# A nanobody against a phage HNHc domain protein

The binder covers a surface of helices and adjoining loops, where charged side chains mingle with hydrophobic ones. This surface belongs to an HNHc domain containing protein from an uncultured Caudovirales phage, and the sequence shown may be just one domain of it. All structures and binding effects described here are computed predictions, not experimental results.

Target sequence: MKRSTIRRTIKHKDPVTPGVRELVLKRDRGCIASRIGMPGLCGSQFGPSPYPTLEIDHVNNAGLGKRGPSTQENLVTLCGLHHRMKTEQGRIWRPKINDYLSELYSES

Starting nanobody (VHH): QVQLQESGGGLVQAGGSLRLSCAVSGISSLPKIMYWYRQAPGKQRELVAIILKNLNPTYADSAKGRFTISRDNTKNTVYLQMDNLKPEDTAVYYCNALHLNTEYWGQGTQVTVSS

This is the structural model for those sequences.
Amino acid sequence: MKRSTIRRTIKHKDPVTPGVRELVLKRDRGCIASRIGMPGLCGSQFGPSPYPTLEIDHVNNAGLGKRGPSTQENLVTLCGLHHRMKTEQGRIWRPKINDYLSELYSES
Amino acid sequence: QVQLQESGGGLVQAGGSLRLSCAVSGISSLPKIMYWYRQAPGKQRELVAIILKNLNPTYADSAKGRFTISRDNTKNTVYLQMDNLKPEDTAVYYCNALHLNTEYWGQGTQVTVSS
């Protein structure tokens, strides 16, 4: 699966490896916004598009303003539009994204 | 070894209905997320529907309002109910699963919709 060329990953101490990125993209089969009830059409950071950009979101933080771990259990695929929405409205959407991940990785 | 087996395809007239089944073996319970795909002759394989255990299913635009994905955890089976079928729904339908980071595909079942 091809990396998005629209967004450059900013280097940090725990980057998303190509293998983890591929697993997350394959798992999610696109933007997961509709599965968690996010409104609006998928697109880029510039608006709705029939060809949305796909980005990998770190769902939970590690505290002190730092991103949480770059593992499949803390990563989801969102289009640019919905990724921006999650960033701006994290208090609303982070719990719903965590419900999605909990369904995938919960033992019971 | 996880194995997926589709069934329930066949020939149906436009406006008719079919229910496809995907029986999953080799594991004690259905994977947490299951998919239906289809591939028409000369076209790319396309996603039709996604089902999770407790969240709402998701459908491709072409399937919304006509197709219903469901799961029966006691039978380790996923279904695709297809209503109001159209000739453009003619394709081989595949169920698909991701289990322990490995992707599995069934052999497919042919659906043919005549006018």

Residues are numbered sequentially along each chain, with no antibody numbering scheme. Every replacement is in the binder, and each mutant is built from and compared with the template, meaning the best design so far. Both chains have a Glu103, so watch which one is meant.

## Around the target's arginines

Problem: Asn101, in the binder's CDR3, rests against target Leu23. What does p.Asn101Phe do?

Solution: Predicted affinity falls, and the mutant has no reliable placement on the target. A ring beside a leucine sounds attractive, but this one may be too bulky for the space.

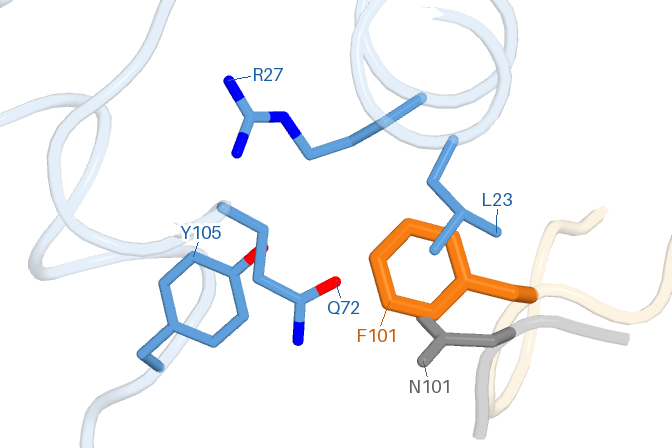
The p.Asn101Phe replacement near target Leu23 and Arg27, with the old side chain gray, the new one orange and target residues blue. Each close-up shows one of several predicted models, with close polar atoms joined by dashes; only those that persist from model to model count as bonds in the text.

Problem: In CDR1, Ser29 has no lasting contact with the target, while Ile33 touches target Leu104. How do p.Ser29Leu and p.Ile33Leu fare together?

Solution: Predicted affinity is about unchanged. Leu29 also makes no lasting contact, and Leu33 reaches target Arg27 as well as Leu104. However, binder Leu52 leaves target Arg35, and binder Lys53 loses its backbone hydrogen bond to target Glu103. Gains and losses may cancel, so the template stays.

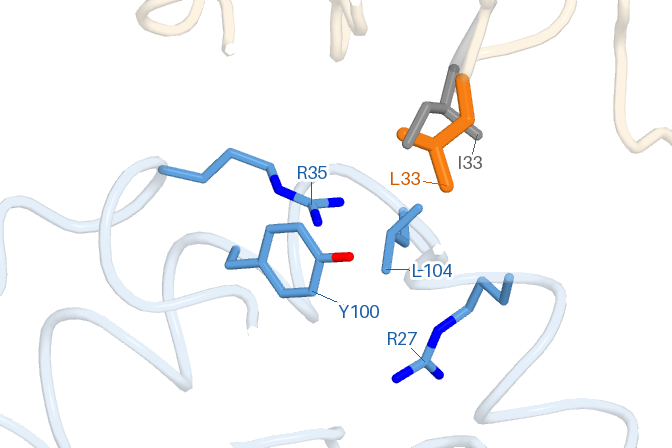
The p.Ile33Leu replacement with target Arg27 and Leu104.

Problem: Leu98 of CDR3 lies against target Lys26 and Arg27. What follows from p.Leu98Arg?

Solution: The mutant comes out far behind in the prediction, with no dependable binding geometry. Leucine can lie along the hydrocarbon stems of these basic residues, whereas arginine probably brings like charges too close.

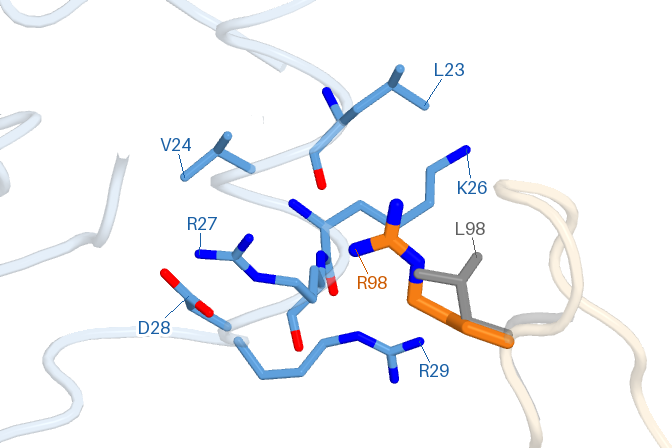
The p.Leu98Arg replacement with target Lys26, Arg27 and Arg29.

Problem: Binder Tyr35 hydrogen-bonds to the backbone of target Arg27 and leans on target Arg29, while binder Ile50 only grazes target Arg35. What is the effect of p.Tyr35Ser with p.Ile50Leu?

Solution: The calculation strongly disfavors the pair and settles on no clear arrangement. Losing the ring beside Arg29 is a plausible cause, although the reshaped side chain at 50 could contribute.

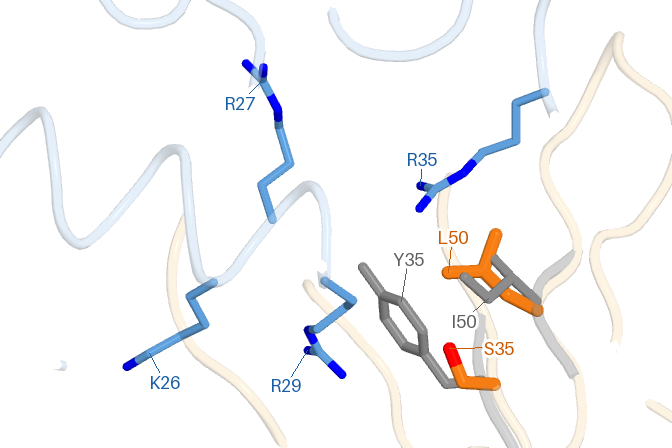
The p.Tyr35Ser and p.Ile50Leu replacements with target Arg27, Arg29 and Arg35.

Problem: Tyr35 still meets target Arg27 and Arg29, and Thr58 of CDR2 just brushes target Ser34 and Arg35. What happens with p.Tyr35Phe and p.Thr58Trp?

Solution: Predicted affinity rises, and this mutant becomes the template. Phe35 gives up the hydrogen bond but stays against Arg29, and Trp58 settles on Arg35. Binder Asn56 now touches Arg35 and hydrogen-bonds to the backbone of target Ser34 and Arg35, while binder Leu52 leaves target Glu103. Aromatic faces generally pair well with arginine, which may explain the gain, but neither replacement can be credited alone.

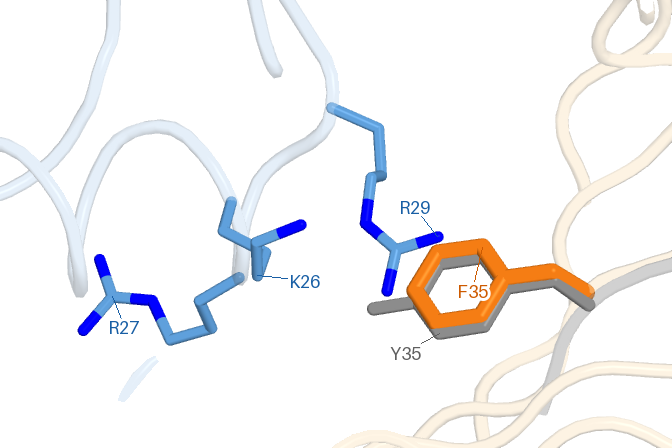
The p.Tyr35Phe replacement with target Lys26, Arg27 and Arg29.

## CDR2 and its neighbors

Problem: Binder Leu52 contacts target Arg35 and Tyr100, and binder Leu55 also touches that tyrosine. How does the combination of p.Leu52Pro and p.Leu55Met compare?

Solution: The modelled interaction gets much weaker, and the binder's position becomes uncertain. Proline restricts the backbone and may distort CDR2, though the methionine's share is unknown.

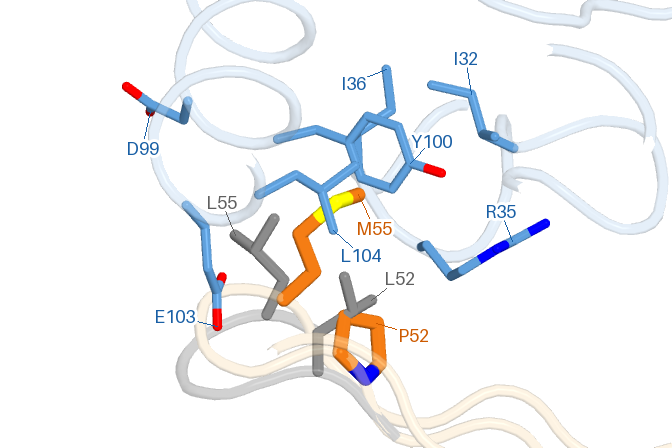
The p.Leu52Pro and p.Leu55Met replacements with target Arg35, Ile36, Tyr100 and Glu103.

Problem: Leu52 sits against target Arg35 and Tyr100, while Asn56 touches Arg35 and bonds to the target backbone at Ser34 and Arg35. What do p.Leu52Phe and p.Asn56Thr bring?

Solution: Predicted affinity falls sharply, and no convincing complex emerges. The ring may crowd position 52, or the shorter, branched threonine may fail to reproduce asparagine's bonding.

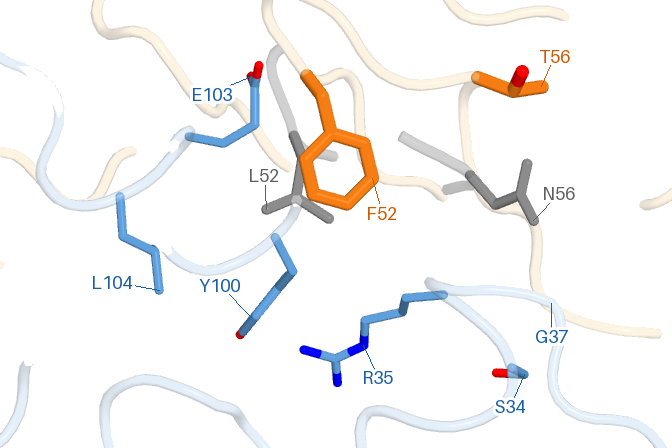
The p.Leu52Phe and p.Asn56Thr replacements with target Ser34, Arg35 and Tyr100.

Problem: Lys32 of CDR1 touches target Leu104 and hydrogen-bonds to the backbone of target Ser106. Binder Ile50 lightly meets target Asp28, Arg29 and Arg35. Where do p.Lys32Gly and p.Ile50Lys lead?

Solution: This mutant is heavily disfavored by the calculation and cannot be placed with confidence. Glycine removes the side chain that reaches the target's tail, and the new lysine puts positive charge near the arginines. Either could be responsible.

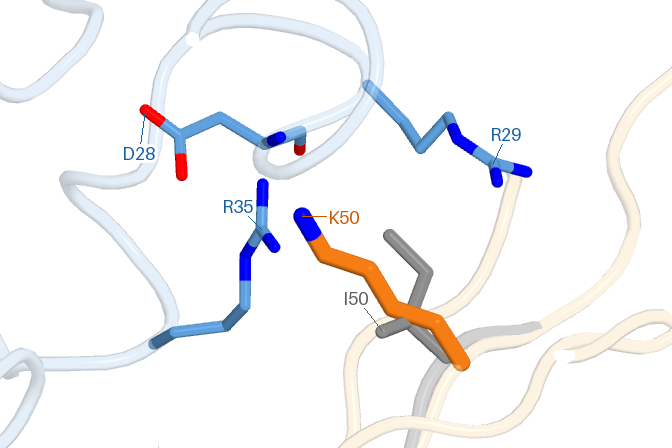
The p.Ile50Lys replacement with target Asp28, Arg29 and Arg35.

Problem: The backbone of binder Asn54 hydrogen-bonds to target Glu103, and Leu55 rests on target Tyr100. What comes of p.Asn54Leu with p.Leu55Tyr?

Solution: The pair lands far behind in the prediction, without a trustworthy binding mode. Asparagine often supports tight turns that leucine suits poorly, and tyrosine's hydroxyl may be awkward to accommodate. The two effects cannot be separated here.

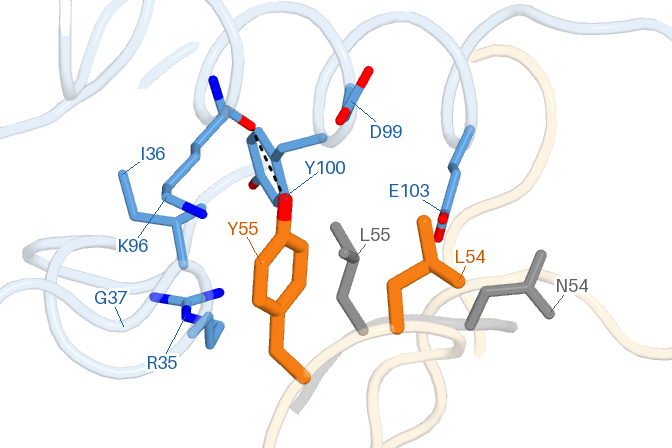
The p.Asn54Leu and p.Leu55Tyr replacements with target Ile36, Asp99, Tyr100 and Glu103.

## The CDR3 tip and the target's C-terminal helix

Problem: Leu100 in CDR3 makes no persistent contact with the target. Does p.Leu100Arg matter?

Solution: The modelled interaction gets stronger, and Arg100 joins the template. It makes no persistent contact either, so the contacts do not explain the gain. An indirect effect on the loop is possible.

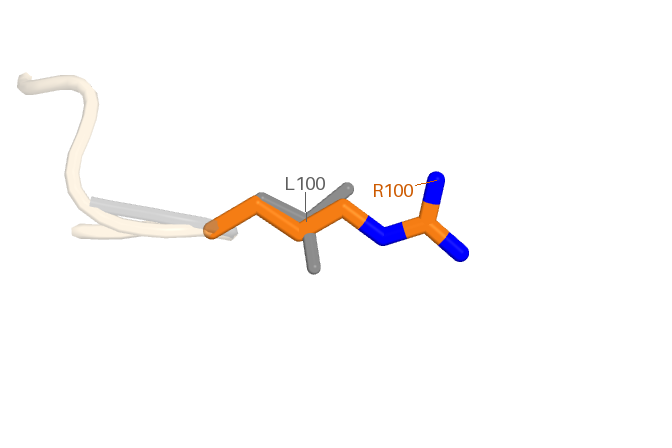
The p.Leu100Arg replacement, with no target residue close enough to be drawn.

Problem: Binder Leu55 lies against target Tyr100. What does p.Leu55Phe do by itself?

Solution: Predicted affinity rises, so the replacement is carried forward. Phe55 contacts target Arg35, Ile36, Asp99, Tyr100 and Glu103. Binder Asn54 adds a hydrogen bond to target Glu103, while binder Lys53 stops packing against it. The ring probably fills the space between the helices better than leucine. Size alone therefore seems an unlikely reason for the earlier result with tyrosine, leaving its hydroxyl or the accompanying Leu54 as suspects.

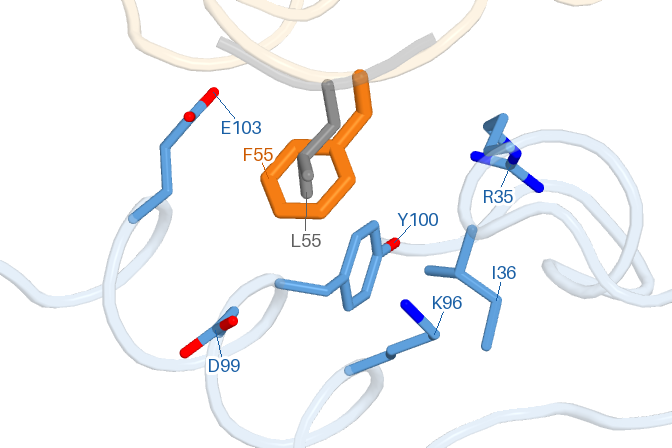
The p.Leu55Phe replacement with target Arg35, Ile36, Asp99, Tyr100 and Glu103.

Problem: In this template, Lys32 touches target Leu104 and hydrogen-bonds to target Ser106 and to the backbone of Ser106 and Ser108. How does p.Lys32Ile perform?

Solution: It comes out behind in the prediction. Ile32 lies against target Glu103 and Leu104 but makes no hydrogen bonds to the tail. Hydrophobic contact apparently cannot substitute for lysine's long reach and charged tip.

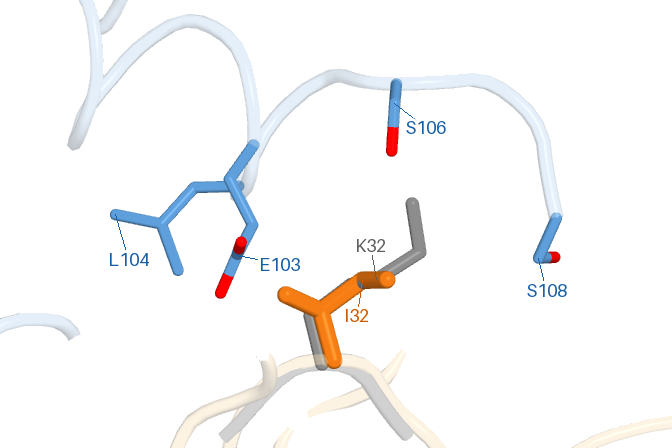
The p.Lys32Ile replacement with target Glu103, Leu104, Ser106 and Ser108.

Problem: Binder Lys53 hydrogen-bonds through its backbone to target Glu103. What changes with p.Lys53Arg?

Solution: Predicted affinity holds level, and the template keeps its lysine. Arg53 makes the same backbone bond, which is probably why exchanging one long basic side chain for another matters so little.

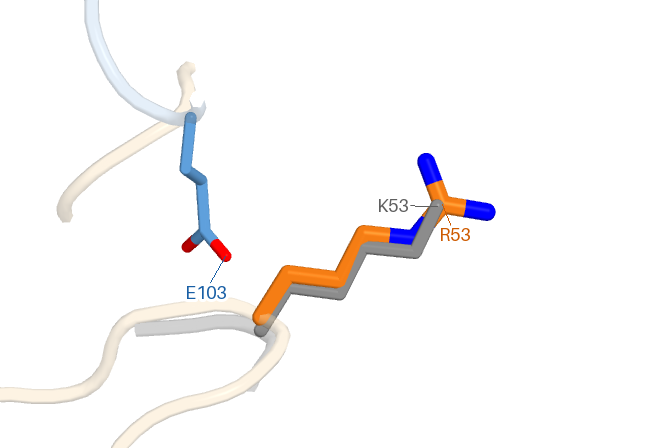
The p.Lys53Arg replacement with target Glu103.

## The Arg29 patch and the interface rim

Problem: Binder Phe35 leans on target Arg29. How does an opposite charge, introduced by p.Phe35Asp, compare with the ring?

Solution: The modelled interaction gets weaker. Asp35 does form a salt bridge with Arg29, and binder Ile33 gains contact with target Arg27, but binder Tyr37 loses its hydrogen bond to Arg29. The ion pair probably fails to repay the lost ring packing and the cost of stripping water from a carboxylate.

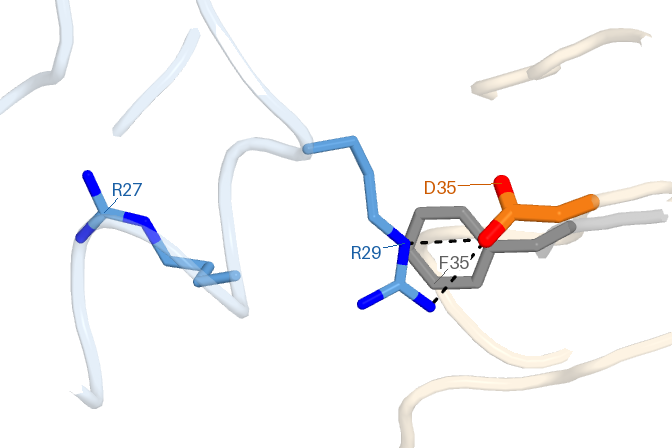
The p.Phe35Asp replacement with target Arg27 and Arg29.

Problem: Asn96, at the base of CDR3, hydrogen-bonds to target Arg29. What is the result of p.Asn96Pro?

Solution: Predicted affinity falls steeply, and the complex has no well-defined arrangement. Proline's side chain cannot make that bond, and its ring may disturb the strand leading into CDR3.

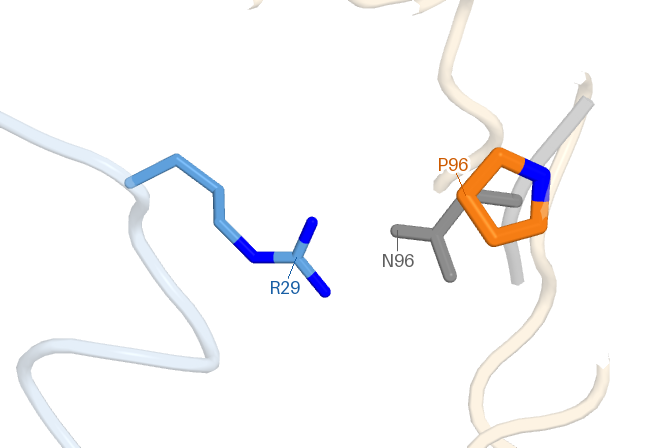
The p.Asn96Pro replacement with target Arg29.

Problem: Binder Asn101 still touches target Leu23. What does p.Asn101Gly do?

Solution: The calculation shows no real preference, and asparagine remains. Gly101 has no lasting contact with the target, so the touch on Leu23 seems to contribute little. This fits the idea that the earlier phenylalanine suffered from its bulk.

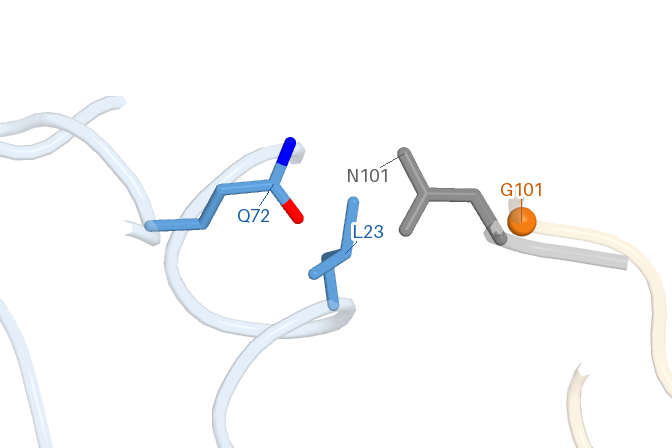
The p.Asn101Gly replacement with target Leu23 and Gln72.

Problem: Asn96 offers its amide to target Arg29. How does the longer amide of p.Asn96Gln fare?

Solution: The mutant is disfavored by the calculation. Gln96 keeps the hydrogen bond, and binder Leu47 now touches Arg29. However, binder Ile50 loses the contact it has in the template with target Arg35, and binder Glu103 loses a salt bridge to target Lys26. The extra methylene probably nudges the surrounding residues out of place.

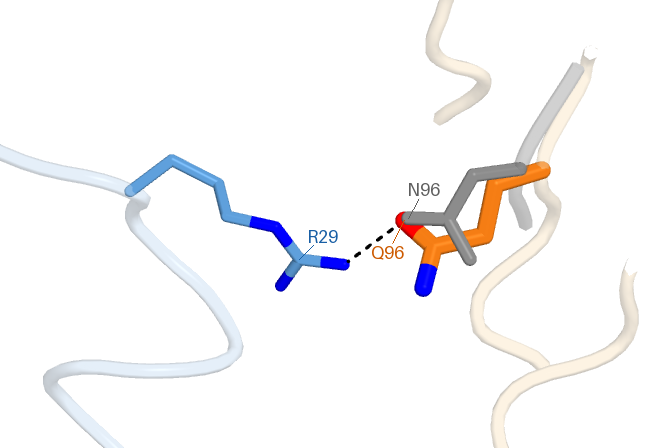
The p.Asn96Gln replacement with target Arg29.

Problem: Lys32 touches target Leu104 and bonds to target Ser106 and Ser108, while the binder's Glu103 forms salt bridges with target Lys26 and Arg29. What happens with p.Lys32Arg and p.Glu103Trp?

Solution: The modelled interaction gets far weaker, and the binder docks differently. Arg32 forms a salt bridge with target Glu88, and Trp103 lies on target Pro39. Losing the acidic partner of Lys26 and Arg29 may undermine the original fit, though the change at 32 could also matter.

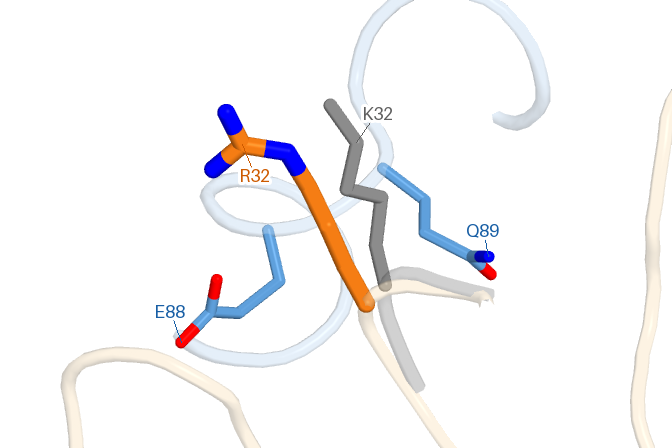
The p.Lys32Arg replacement with target Glu88 and Gln89.

Problem: Binder Asn56 rests on target Arg35 and hydrogen-bonds to the backbone of target Ser34 and Arg35. What is the effect of p.Asn56Gly?

Solution: Predicted affinity falls a long way. Gly56 only skims Arg35, and the hydrogen bonds vanish, including the one between the two backbones. Binder Asn54 gains some packing on target Glu103. The asparagine side chain likely both grips the target and steadies the loop, which could also account for the earlier mutant containing Thr56.

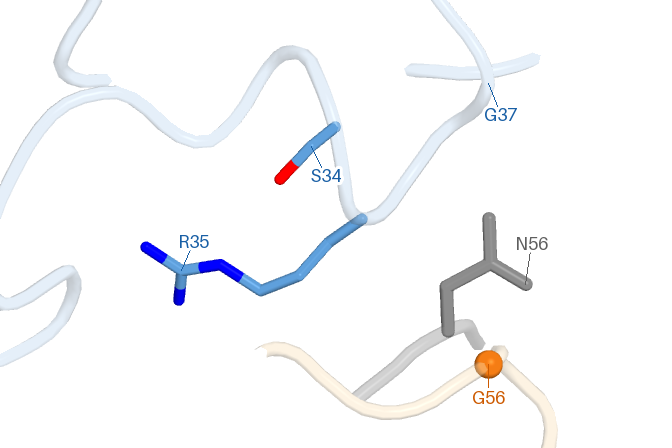
The p.Asn56Gly replacement with target Ser34, Arg35 and Gly37.

## The whole interface

The best design carries p.Tyr35Phe, p.Leu55Phe, p.Thr58Trp and p.Leu100Arg. It comes out far ahead of the starting nanobody in the prediction, and its interface is modelled with confidence.

Final sequence: QVQLQESGGGLVQAGGSLRLSCAVSGISSLPKIMFWYRQAPGKQRELVAIILKNFNPWYADSAKGRFTISRDNTKNTVYLQMDNLKPEDTAVYYCNALHRNTEYWGQGTQVTVSS

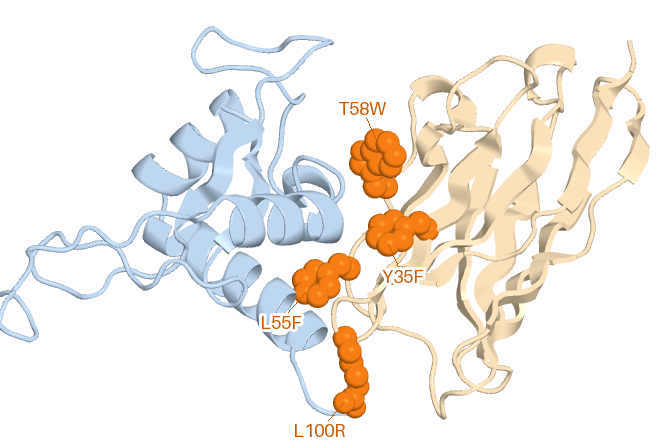
The whole final complex, with the target pale blue, the binder pale orange and the side chains that differ from the start as orange spheres.

Around target Arg29, the predictions favor an aromatic ring at binder position 35 and a short amide at 96, alongside the hydrogen bond from Tyr37. The binder's Glu103 pairs with target Lys26 and Arg29, and the nonpolar Leu98 covers target Arg27.

Around target Arg35 and the C-terminal helix, they favor phenylalanine at binder position 55 and asparagine at 56. Ile50, Leu52 and Trp58 add packing, although none was changed alone. The binder's backbone at 53 and 54 holds target Glu103, and lysine at 32 reaches the target's tail. Arginine is preferred to leucine at binder position 100 for no visible reason, while 53 tolerates arginine and 101 tolerates glycine.

The calculations argue against positive charge at binder position 98, an acid in place of the ring at 35, proline or a longer amide at 96, glycine at 56, isoleucine at 32 and a bulky ring at 101. Overall, they favor covering this target's arginines with aromatic and nonpolar side chains while preserving the closely fitted polar contacts around them.